Mutational analysis of a minibinder against HycA

The target was the bacterial formate hydrogenlyase regulatory protein HycA.

Target sequence: MAVPEIIPIGYEPDYHTDTIGHWEGGQFLGSVVAAFPEGYTHTDDWPAHKRWYAVLHTFDTAGHHLNSRIERTGTDDNHRTAVDAAQERLKQWLDTLPGHRFDDIAIRPFRHEADDVLFGLVIETFEGTEHVELYPNNLGFYEPWDGLYDT

Starting binder sequence: SPRMRFFLEDPDGIIRELTLEELLEKIEEMKENSTVTIYEDENGNIIIRAKDKKKKIIRRYILYILVD

In silico complex, binder last:
């Protein structure tokens, strides 16, 4: 089945989609996620290059991407501190969304490049079959498009 | 002379260093229960994709290469 125009993403409070839902202006997709920058050449100093981000994407009610807030809060050299800071920043951003609640969302694919990292929900073709990947989270969405994903 | 070192990130984000022999052995172990392919994703990462032959589960590992 072809990739739908709108991709369901299931709310899972104990897994990888624990900060998604709706607000008065539409929908949101938040995460605390790590990534290496594009073109990264691996080094023994890799913990200094694995960056942690607070991420909040917002969408209208029809699932069109409106805005992305992305903040690098540290690296894996200070893993716990970087993660805690990203979680606090994401909470602060969510508090600015009137009426926000956590639940399933349905959004359209989008791309947002920031800080030399690809963020977004991107259609990919693999061995003649299309699927959708959430970057840099590395969550793969596929048939039957029920909001479930692989890691 | 240049030496290649391999680091494998599992689906939970845990990175470990492997020798080439250990990496190849890991891939062969994956092949026992999965169809394995290697490709470059949209972010430029080298992905080892293991699609389980019985379950409809796909696991993705990221391979990083350090050249000394």
């Amino acid at each position: 089945m072809a990739v739908p125009e709108i991709i369901p993403i299931g709310y899972e409070p104990d897994y990888h989609t624990d900060t998604i839902g709706h607000w008065e202006g539409g929908q949101f997709l938040g995460s605390v996620v790590a990534a290496f920058p594009e073109g990264y050449t691996h080094t023994d100093d890799w913990p200094a290059h694995k960056r942690w981000y607070a991420v909040l994407h917002t969408f209208d009610t029809a699932g069109h991407h409106l805005n992305s807030r992305i903040e690098r809060t540290g690296t894996d050299d200070n893993h716990r501190t970087a993660v805690d800071a990203a979680q606090e920043r994401l909470k602060q951003w969510l508090d600015t969304l009137p009426g926000h609640r956590f639940d399933d969302i349905a959004i359209r694919p989008f791309r947002h490049e920031a800080d030399d990292v690809l963020f977004g929900l991107v259609i990919e073709t693999f061995e003649g079959t299309e699927h959708v990947e959430l970057y840099p989270n590395n969550l793969g969405f596929y048939e039957p498009w029920d909001g479930l994903y692989d890691t | 002379s240049p030496r290649m070192r391999f680091f494998l990130e599992d689906p939970d984000g845990i990175i470990r260093e492997l020798t080439l022999e250990e990496l190849l052995e890991k891939i062969e172990e994956m092949k026992e229960n999965s169809t394995v392919t290697i490709y470059e994703d949209e972010n430029g990462n080298i992905i080892i994709r293991a699609k389980d032959k019985k379950k409809k589960i796909i696991r993705r590992y990221i391979l990083y290469i350090l050249v000394d």

All structures and effects described here were predicted by computation, and none was measured.

Mutant 1. The binder received aspartate in place of Ile57 and tyrosine in place of Arg60, both in its fifth strand. Neither original residue had assignable contacts, because the starting design, the first incumbent, could not be placed reliably on the target. The mutant was inferior by the score, and its placement was also uncertain.

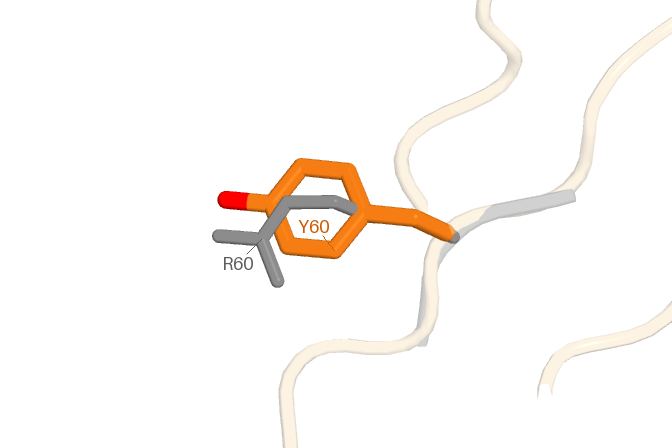
Tyrosine in place of binder Arg60, with the old binder overlaid on the new pose; old side chains are gray, new ones orange and target residues blue, though none is near enough to appear here. The close-ups each come from a single predicted structure, whose polar contacts are dashed; the description keeps to bonds found in a majority of the models.

Mutant 2. Proline in place of Arg5 and isoleucine in place of Glu9 altered the first strand, which likewise had no defined partners. The pair was predicted to be deleterious. No reliable pose emerged, and proline, lacking a backbone NH, may have disturbed the strand.

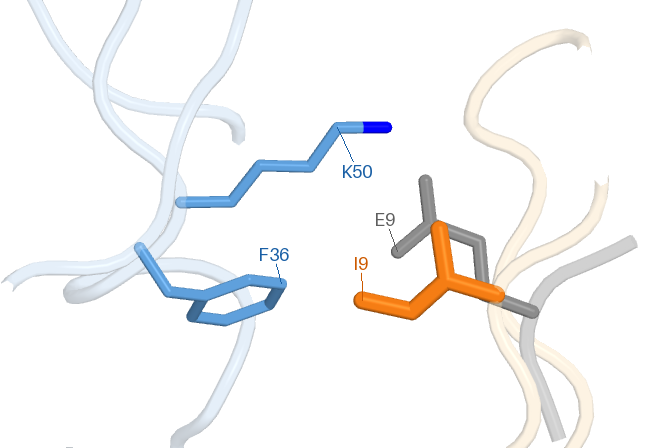
Isoleucine in place of binder Glu9, with target Phe36 and Lys50.

Mutant 3. This mutant combined asparagine in place of Arg5, arginine in place of loop residue Lys56 and histidine in place of fifth-strand Tyr64, all without known contacts. It was expected to be a weaker binder. Its position remained unresolved, leaving no contacts to explain the decline.

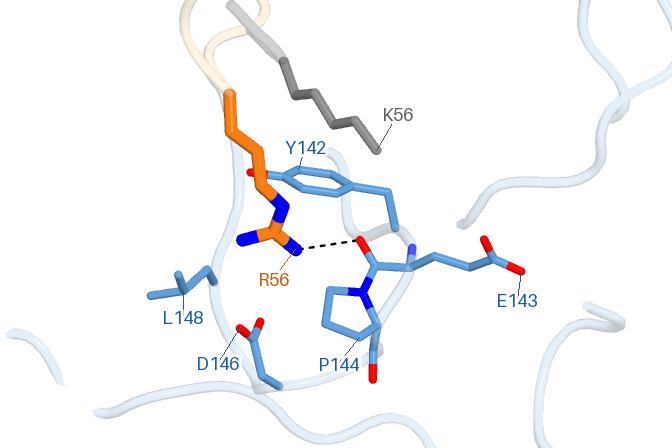
Arginine in place of binder Lys56, with target Tyr142, Glu143, Pro144, Asp146 and Leu148.

Mutant 4. Arginine in place of loop residue Asn43 accompanied lysine in place of Arg60, again at sites with no established partners. The mutant was far superior by the score and became the incumbent. It adopted a defined pose, with Arg43 lying against target Leu118 and Tyr135 and hydrogen bonding to Asn138. Lys60 formed a salt bridge with target Glu133, and met Thr151 through packing and a backbone hydrogen bond. These contacts plausibly anchored the binder on an acidic surface, although the two contributions could not be separated.

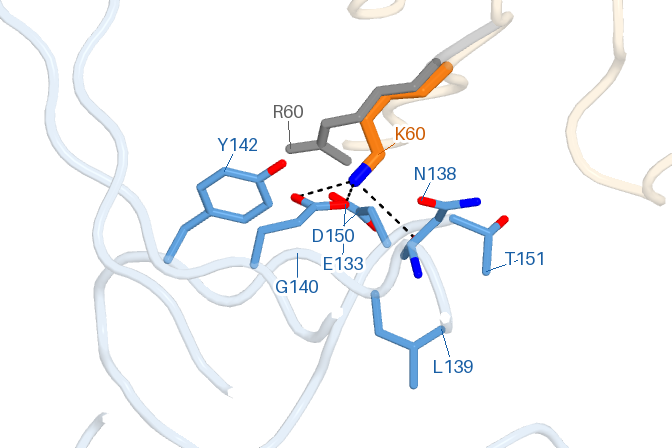
Lysine in place of binder Arg60, with target residues including Glu133, Asn138 and Thr151.

Mutant 5. The mutations were proline in place of Ile15, aspartate in place of Arg43 and arginine in place of Lys60. Ile15, in the second strand, had rested on target Phe36 and Trp46, while the other two made the contacts just described. The combination was predicted to be strongly deleterious. The defined pose was lost, for which a strand proline, a charge reversal or the longer residue 60 could each have been responsible.

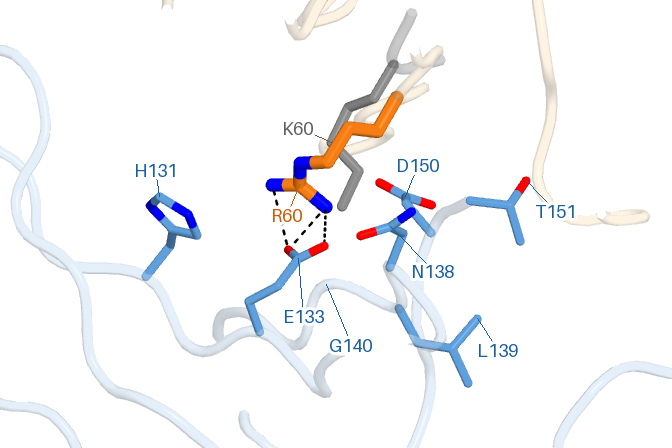
Arginine in place of binder Lys60, with target residues including Glu133, Asn138 and Thr151.

Mutant 6. Glycine was introduced in place of Asp41, a third-strand residue that touched target Tyr135 and lay near the like-charged Glu124. A much weaker binder was expected, and the mutant could not be placed reliably. Any relief of repulsion was perhaps outweighed by lost packing or a looser strand.

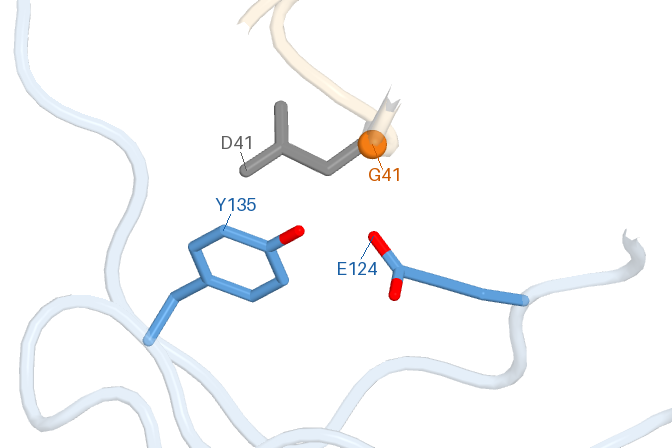
Glycine in place of binder Asp41, with target Glu124 and Tyr135.

Mutant 7. Serine was tested in place of Pro11, a loop residue resting on target Thr151. The mutation was predicted to be neutral and was not retained. Serine kept that contact, suggesting that the proline ring was dispensable. A new salt bridge between binder Glu9 and target Lys50 brought no evident net benefit.

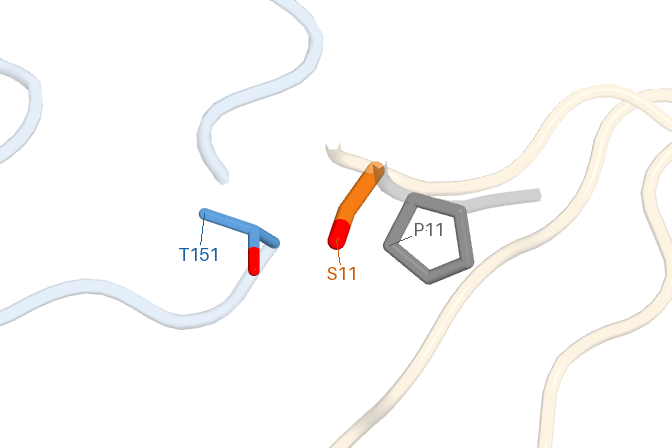
Serine in place of binder Pro11, with target Thr151.

Mutant 8. Lysine was placed at two sites, in place of Arg43 and of Asn45. Arg43 had engaged target Leu118, Tyr135 and Asn138, whereas fourth-strand Asn45 had no persistent partner. By the score, the mutant was far inferior. Lys43 kept Leu118 and paired with target Glu38 but approached the positive Arg111, and Lys45 took over the hydrogen bond to Asn138. Binder Asp41 lost target Tyr135, and binder Glu42 lost its packing on Val122 and backbone bond to Glu124. This local rearrangement may have been the cost, but it could not be assigned to either lysine.

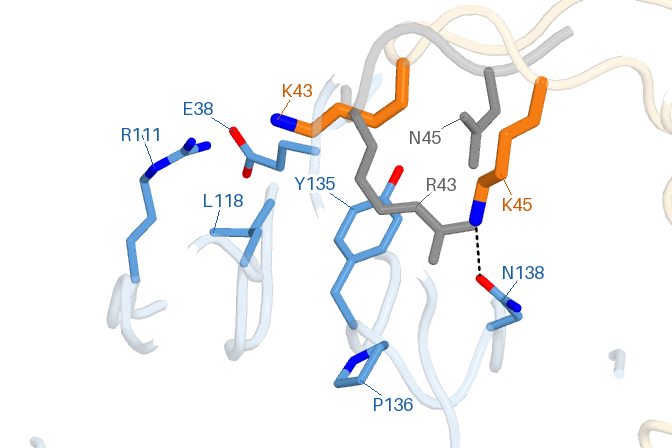
Lysine in place of binder Arg43 and Asn45, with target residues including Glu38, Arg111, Leu118 and Asn138.

Mutant 9. The binder carried leucine in place of Ile62, a fifth-strand residue that only grazed target Asn138. This mutation was predicted to be highly deleterious. Leucine grazed the same residue, and binder Asp68 moved near the like-charged target Asp44. These small differences did not explain so large an effect, although the strand may have preferred beta-branched isoleucine.

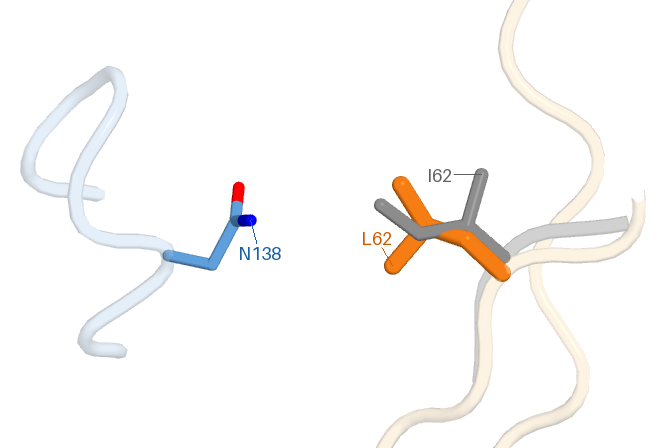
Leucine in place of binder Ile62, with target Asn138.

Mutant 10. Aspartate was introduced in place of Glu42. This loop glutamate had formed a salt bridge with target Arg111, packed against Leu118, Val122, Glu124 and Tyr135, and made backbone hydrogen bonds to the last two, despite sharing the charge of Glu124. The mutant was expected to be a far weaker binder and had no dependable pose. Aspartate has the same charge but one less methylene, so reach and packing surface probably mattered.

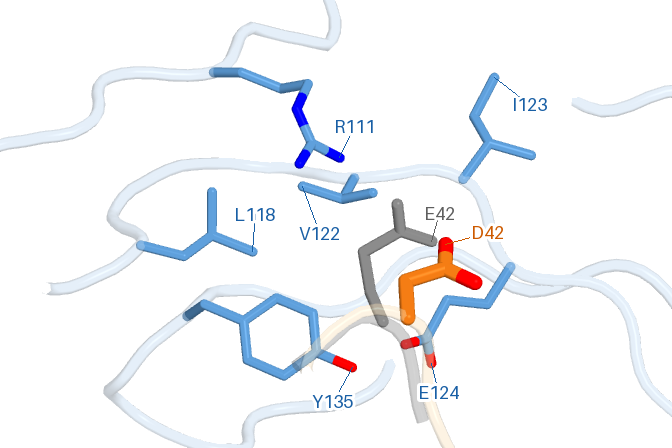
Aspartate in place of binder Glu42, overlaid on the earlier pose, with target residues including Arg111, Val122, Glu124 and Tyr135.

Mutant 11. Glutamate in place of both Pro11 and Arg43 was combined with glutamine in place of fifth-strand Arg59. Pro11 had packed on target Thr151, Arg59 had brushed it, and Arg43 had contacted Leu118, Tyr135 and Asn138. The result was far inferior by the score, with no settled placement. All three mutations made the binder more negative, which may have been unsuitable for this acidic target.

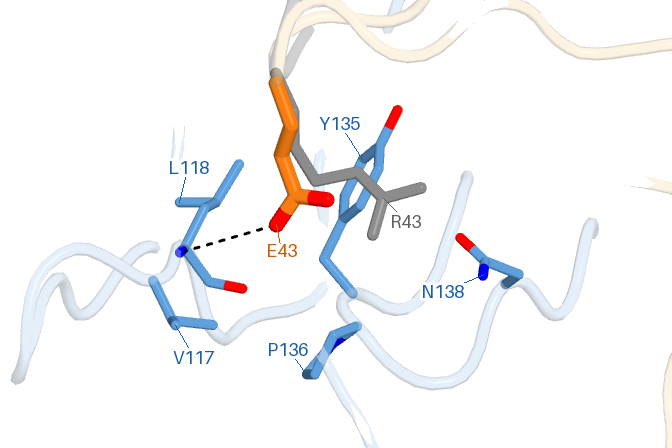
Glutamate in place of binder Arg43, with target residues including Leu118, Tyr135 and Asn138.

Mutant 12. Glutamate was tested in place of Tyr64, whose ring lay against target Phe36 and His42. The prediction was for a much weaker binder. The pose became uncertain, probably because a charged, flexible side chain could not reproduce the packing of a flat ring against aromatic neighbors.

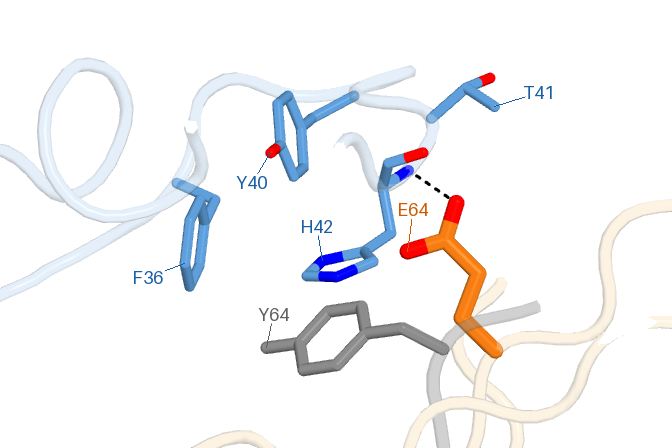
Glutamate in place of binder Tyr64, with target Phe36, Tyr40, Thr41 and His42.

Mutant 13. This mutant had glutamine in place of Asp41, the neighbor of target Glu124 and Tyr135, and threonine in place of Leu66, which packed on target Thr43 from the fifth strand. Together they were predicted to be strongly deleterious. No clear pose remained, possibly because of disruption around residue 41, reduced nonpolar surface at residue 66, or both.

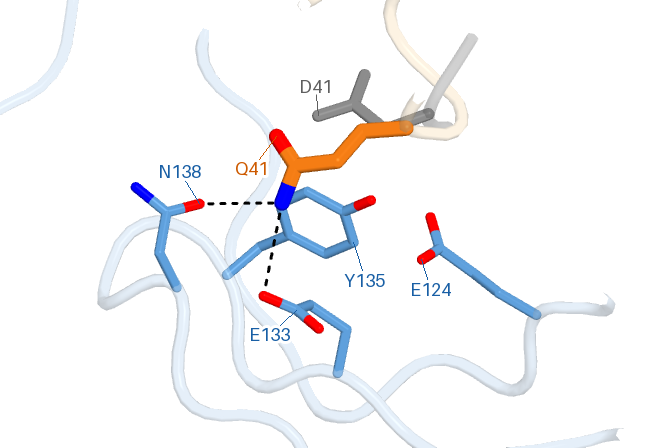
Glutamine in place of binder Asp41, with target Glu124, Glu133, Tyr135 and Asn138.

Mutant 14. Leucine in place of Asp41, beside target Glu124 and Tyr135, was paired with tyrosine in place of Lys56, which had no stable contact. The score placed this mutant far below the incumbent. Tyr56 packed on target Tyr142, but Leu41 found no lasting partner, and binder Glu42 lost target Arg111 and Val122. Binder Asp68 replaced Glu17 in an unfavorable approach to target Asp44. The new aromatic contact apparently did not offset the losses.

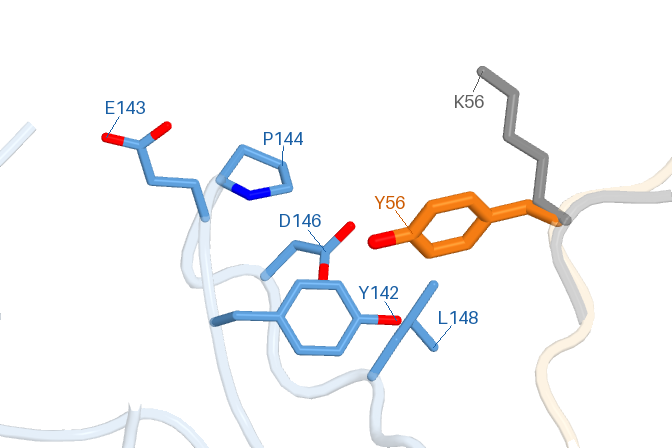
Tyrosine in place of binder Lys56, with the old binder overlaid on the new pose and target residues including Tyr142 and Pro144.

Mutant 15. Asparagine in place of Asp41 was combined with methionine in place of Tyr64. The original residues had packed on target Tyr135 and on Phe36 and His42, respectively. A far weaker binder was expected, and its position was unresolved. Loss of the ring was a plausible cause, but every mutant lacking Asp41 had also fared poorly.

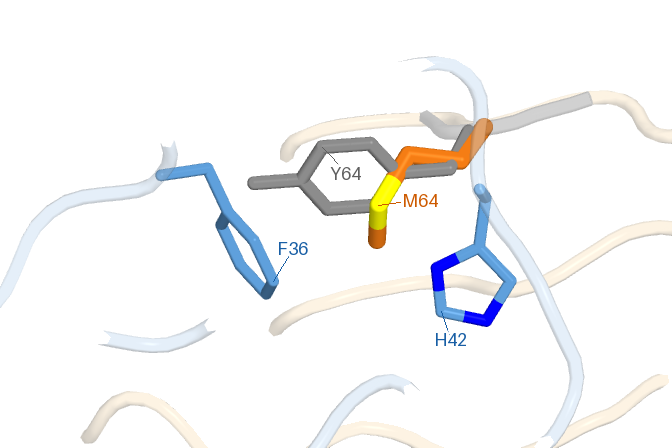
Methionine in place of binder Tyr64, with target Phe36 and His42.

Mutant 16. Glycine was introduced in place of Lys56, which lay in the loop before the fifth strand without a persistent target partner. The mutation was predicted to be beneficial, and this mutant became the incumbent. Gly56 made only a glancing contact with target Asp150, too little to explain the gain. Its backbone freedom may have helped the adjoining strand settle against the target.

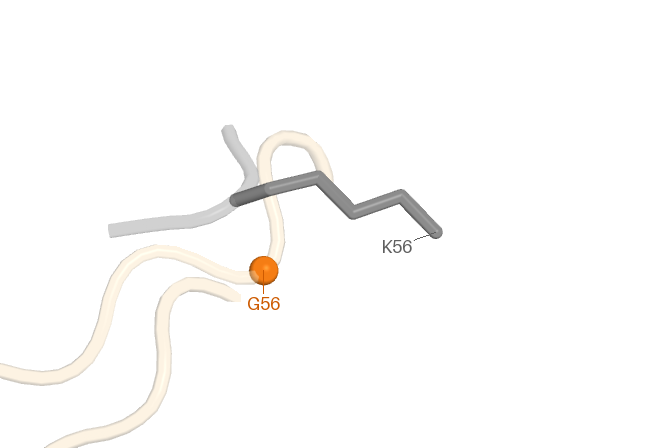
Glycine in place of binder Lys56, with no target residue near enough to be drawn.

Mutant 17. The mutations were aspartate in place of Glu9, lysine in place of Arg43 and methionine in place of fifth-strand Ile58. Glu9 had brushed target Phe36, and Arg43 had engaged Leu118, Tyr135 and Asn138. Ile58 had packed on target Tyr142 and Asp150, with a backbone hydrogen bond to the latter. The mutant was expected to be a stronger binder and was carried forward.

The pose shifted. Asp9 still brushed target Phe36, Lys43 formed a salt bridge with Glu38, and Met58 packed on Glu133, Gly140 and Tyr142, pairing its backbone with Gly140. Binder Arg49 gained packing and a hydrogen bond with target Tyr142, and binder Ile15 reached Lys50. Binder Pro11, Asp41 and Glu42 lost their respective contacts with target Thr151, Tyr135 and Arg111. Better strand pairing may have driven the gain, but no mutation was isolated.

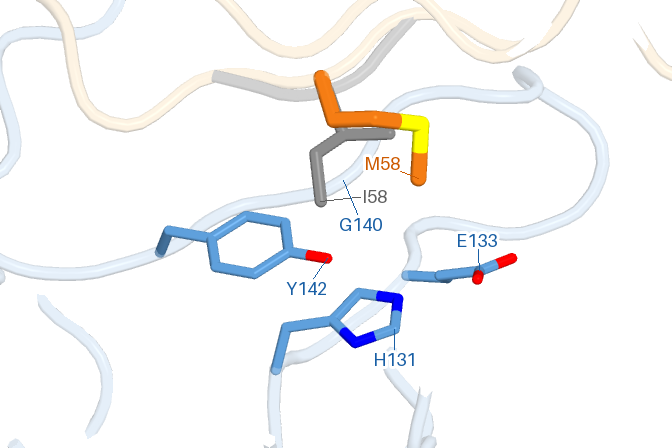
Methionine in place of binder Ile58, with the old binder overlaid on the new pose and target His131, Glu133, Gly140 and Tyr142.

Mutant 18. Valine in place of Ile15 accompanied arginine in place of Lys60. Ile15 had contacted target Phe36, Trp46 and Lys50. Lys60 had packed on target Glu133 and Asn138, forming a salt bridge with the first and a backbone bond with the second. The pair was predicted to be highly deleterious. Val15 no longer reached Phe36, while Arg60 kept both bonds and added another to Asn138 but stopped packing on Glu133. Binder Phe7 and Leu66 lost their packing on target His42, and binder Tyr64 lost Tyr40 while gaining a hydrogen bond to His42. The added polar contacts seemingly failed to compensate for poorer packing.

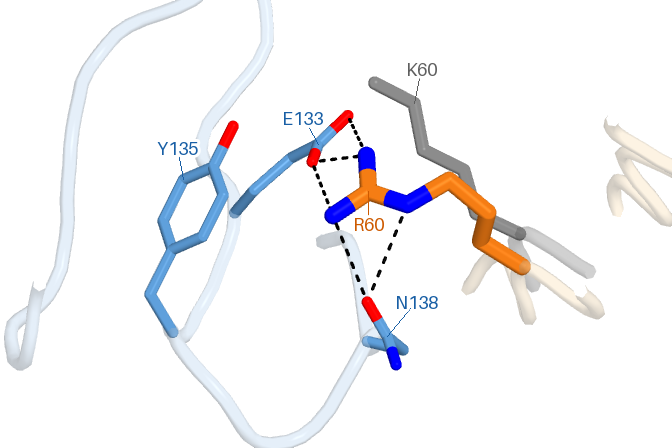
Arginine in place of binder Lys60, with target Glu133, Tyr135 and Asn138.

Mutant 19. This mutant had arginine in place of Lys26, a helix residue without a steady partner, and valine in place of Ile57, which lay on target Phe141 and Tyr149. It was about equal by the score, and the incumbent was kept. Arg26 remained unengaged, and Val57 preserved both aromatic contacts. Binder Gly56 and Met58 gained backbone bonds to target Asp146 and Tyr149, respectively, and binder Arg59 packed on Tyr149. These gains may have been offset by loss of the salt bridge between binder Lys55 and target Asp150.

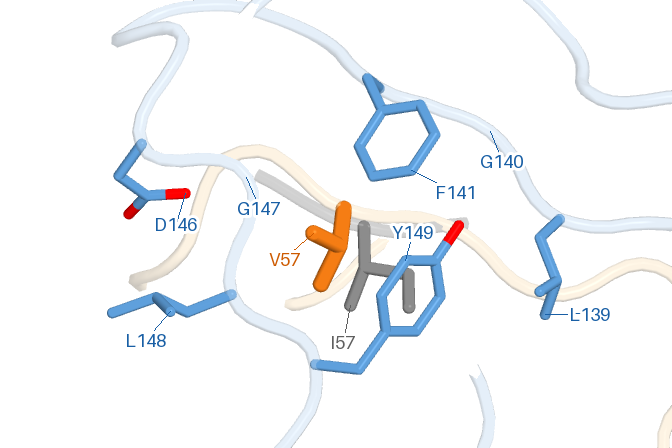
Valine in place of binder Ile57, with target residues including Phe141, Asp146 and Tyr149.

The best design was mutant 17, which was far superior to the start by the score and had a confidently predicted interface. Its accumulated mutations were Asp9, Lys43, Gly56, Met58 and Lys60.

Final binder sequence: SPRMRFFLDDPDGIIRELTLEELLEKIEEMKENSTVTIYEDEKGNIIIRAKDKKKGIMRKYILYILVD

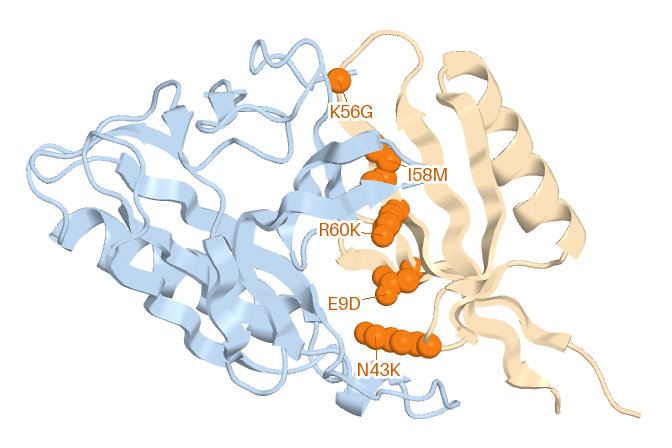
The final complex, with the target pale blue, the binder pale orange and side chains differing from the start as orange spheres.

Overall, the predictions favored a binder strand paired with the target backbone, through binder Gly56, Met58 and Lys60 against target Tyr142, Gly140 and Asn138. Glycine suited position 56, and either isoleucine or valine at 57 covered target Phe141 and Tyr149. Large nonpolar or aromatic side chains at binder positions 7, 15, 64 and 66 covered the target patch of Phe36, Tyr40, His42 and Trp46, while binder Thr37, Tyr39 and Arg49 met target Phe126. Basic residues complemented the surrounding acids, with binder Arg5, Lys43, Lys55 and Lys60 paired to target Asp44, Glu38, Asp150 and Glu133, respectively.

The predictions disfavored, as single mutations in the earlier pose, glycine at binder position 41, aspartate at 42, leucine at 62 and glutamate at 64. Strand prolines, acidic residues at 43 and a return to arginine at 60 also accompanied weaker predicted binding, although only in combination with other mutations.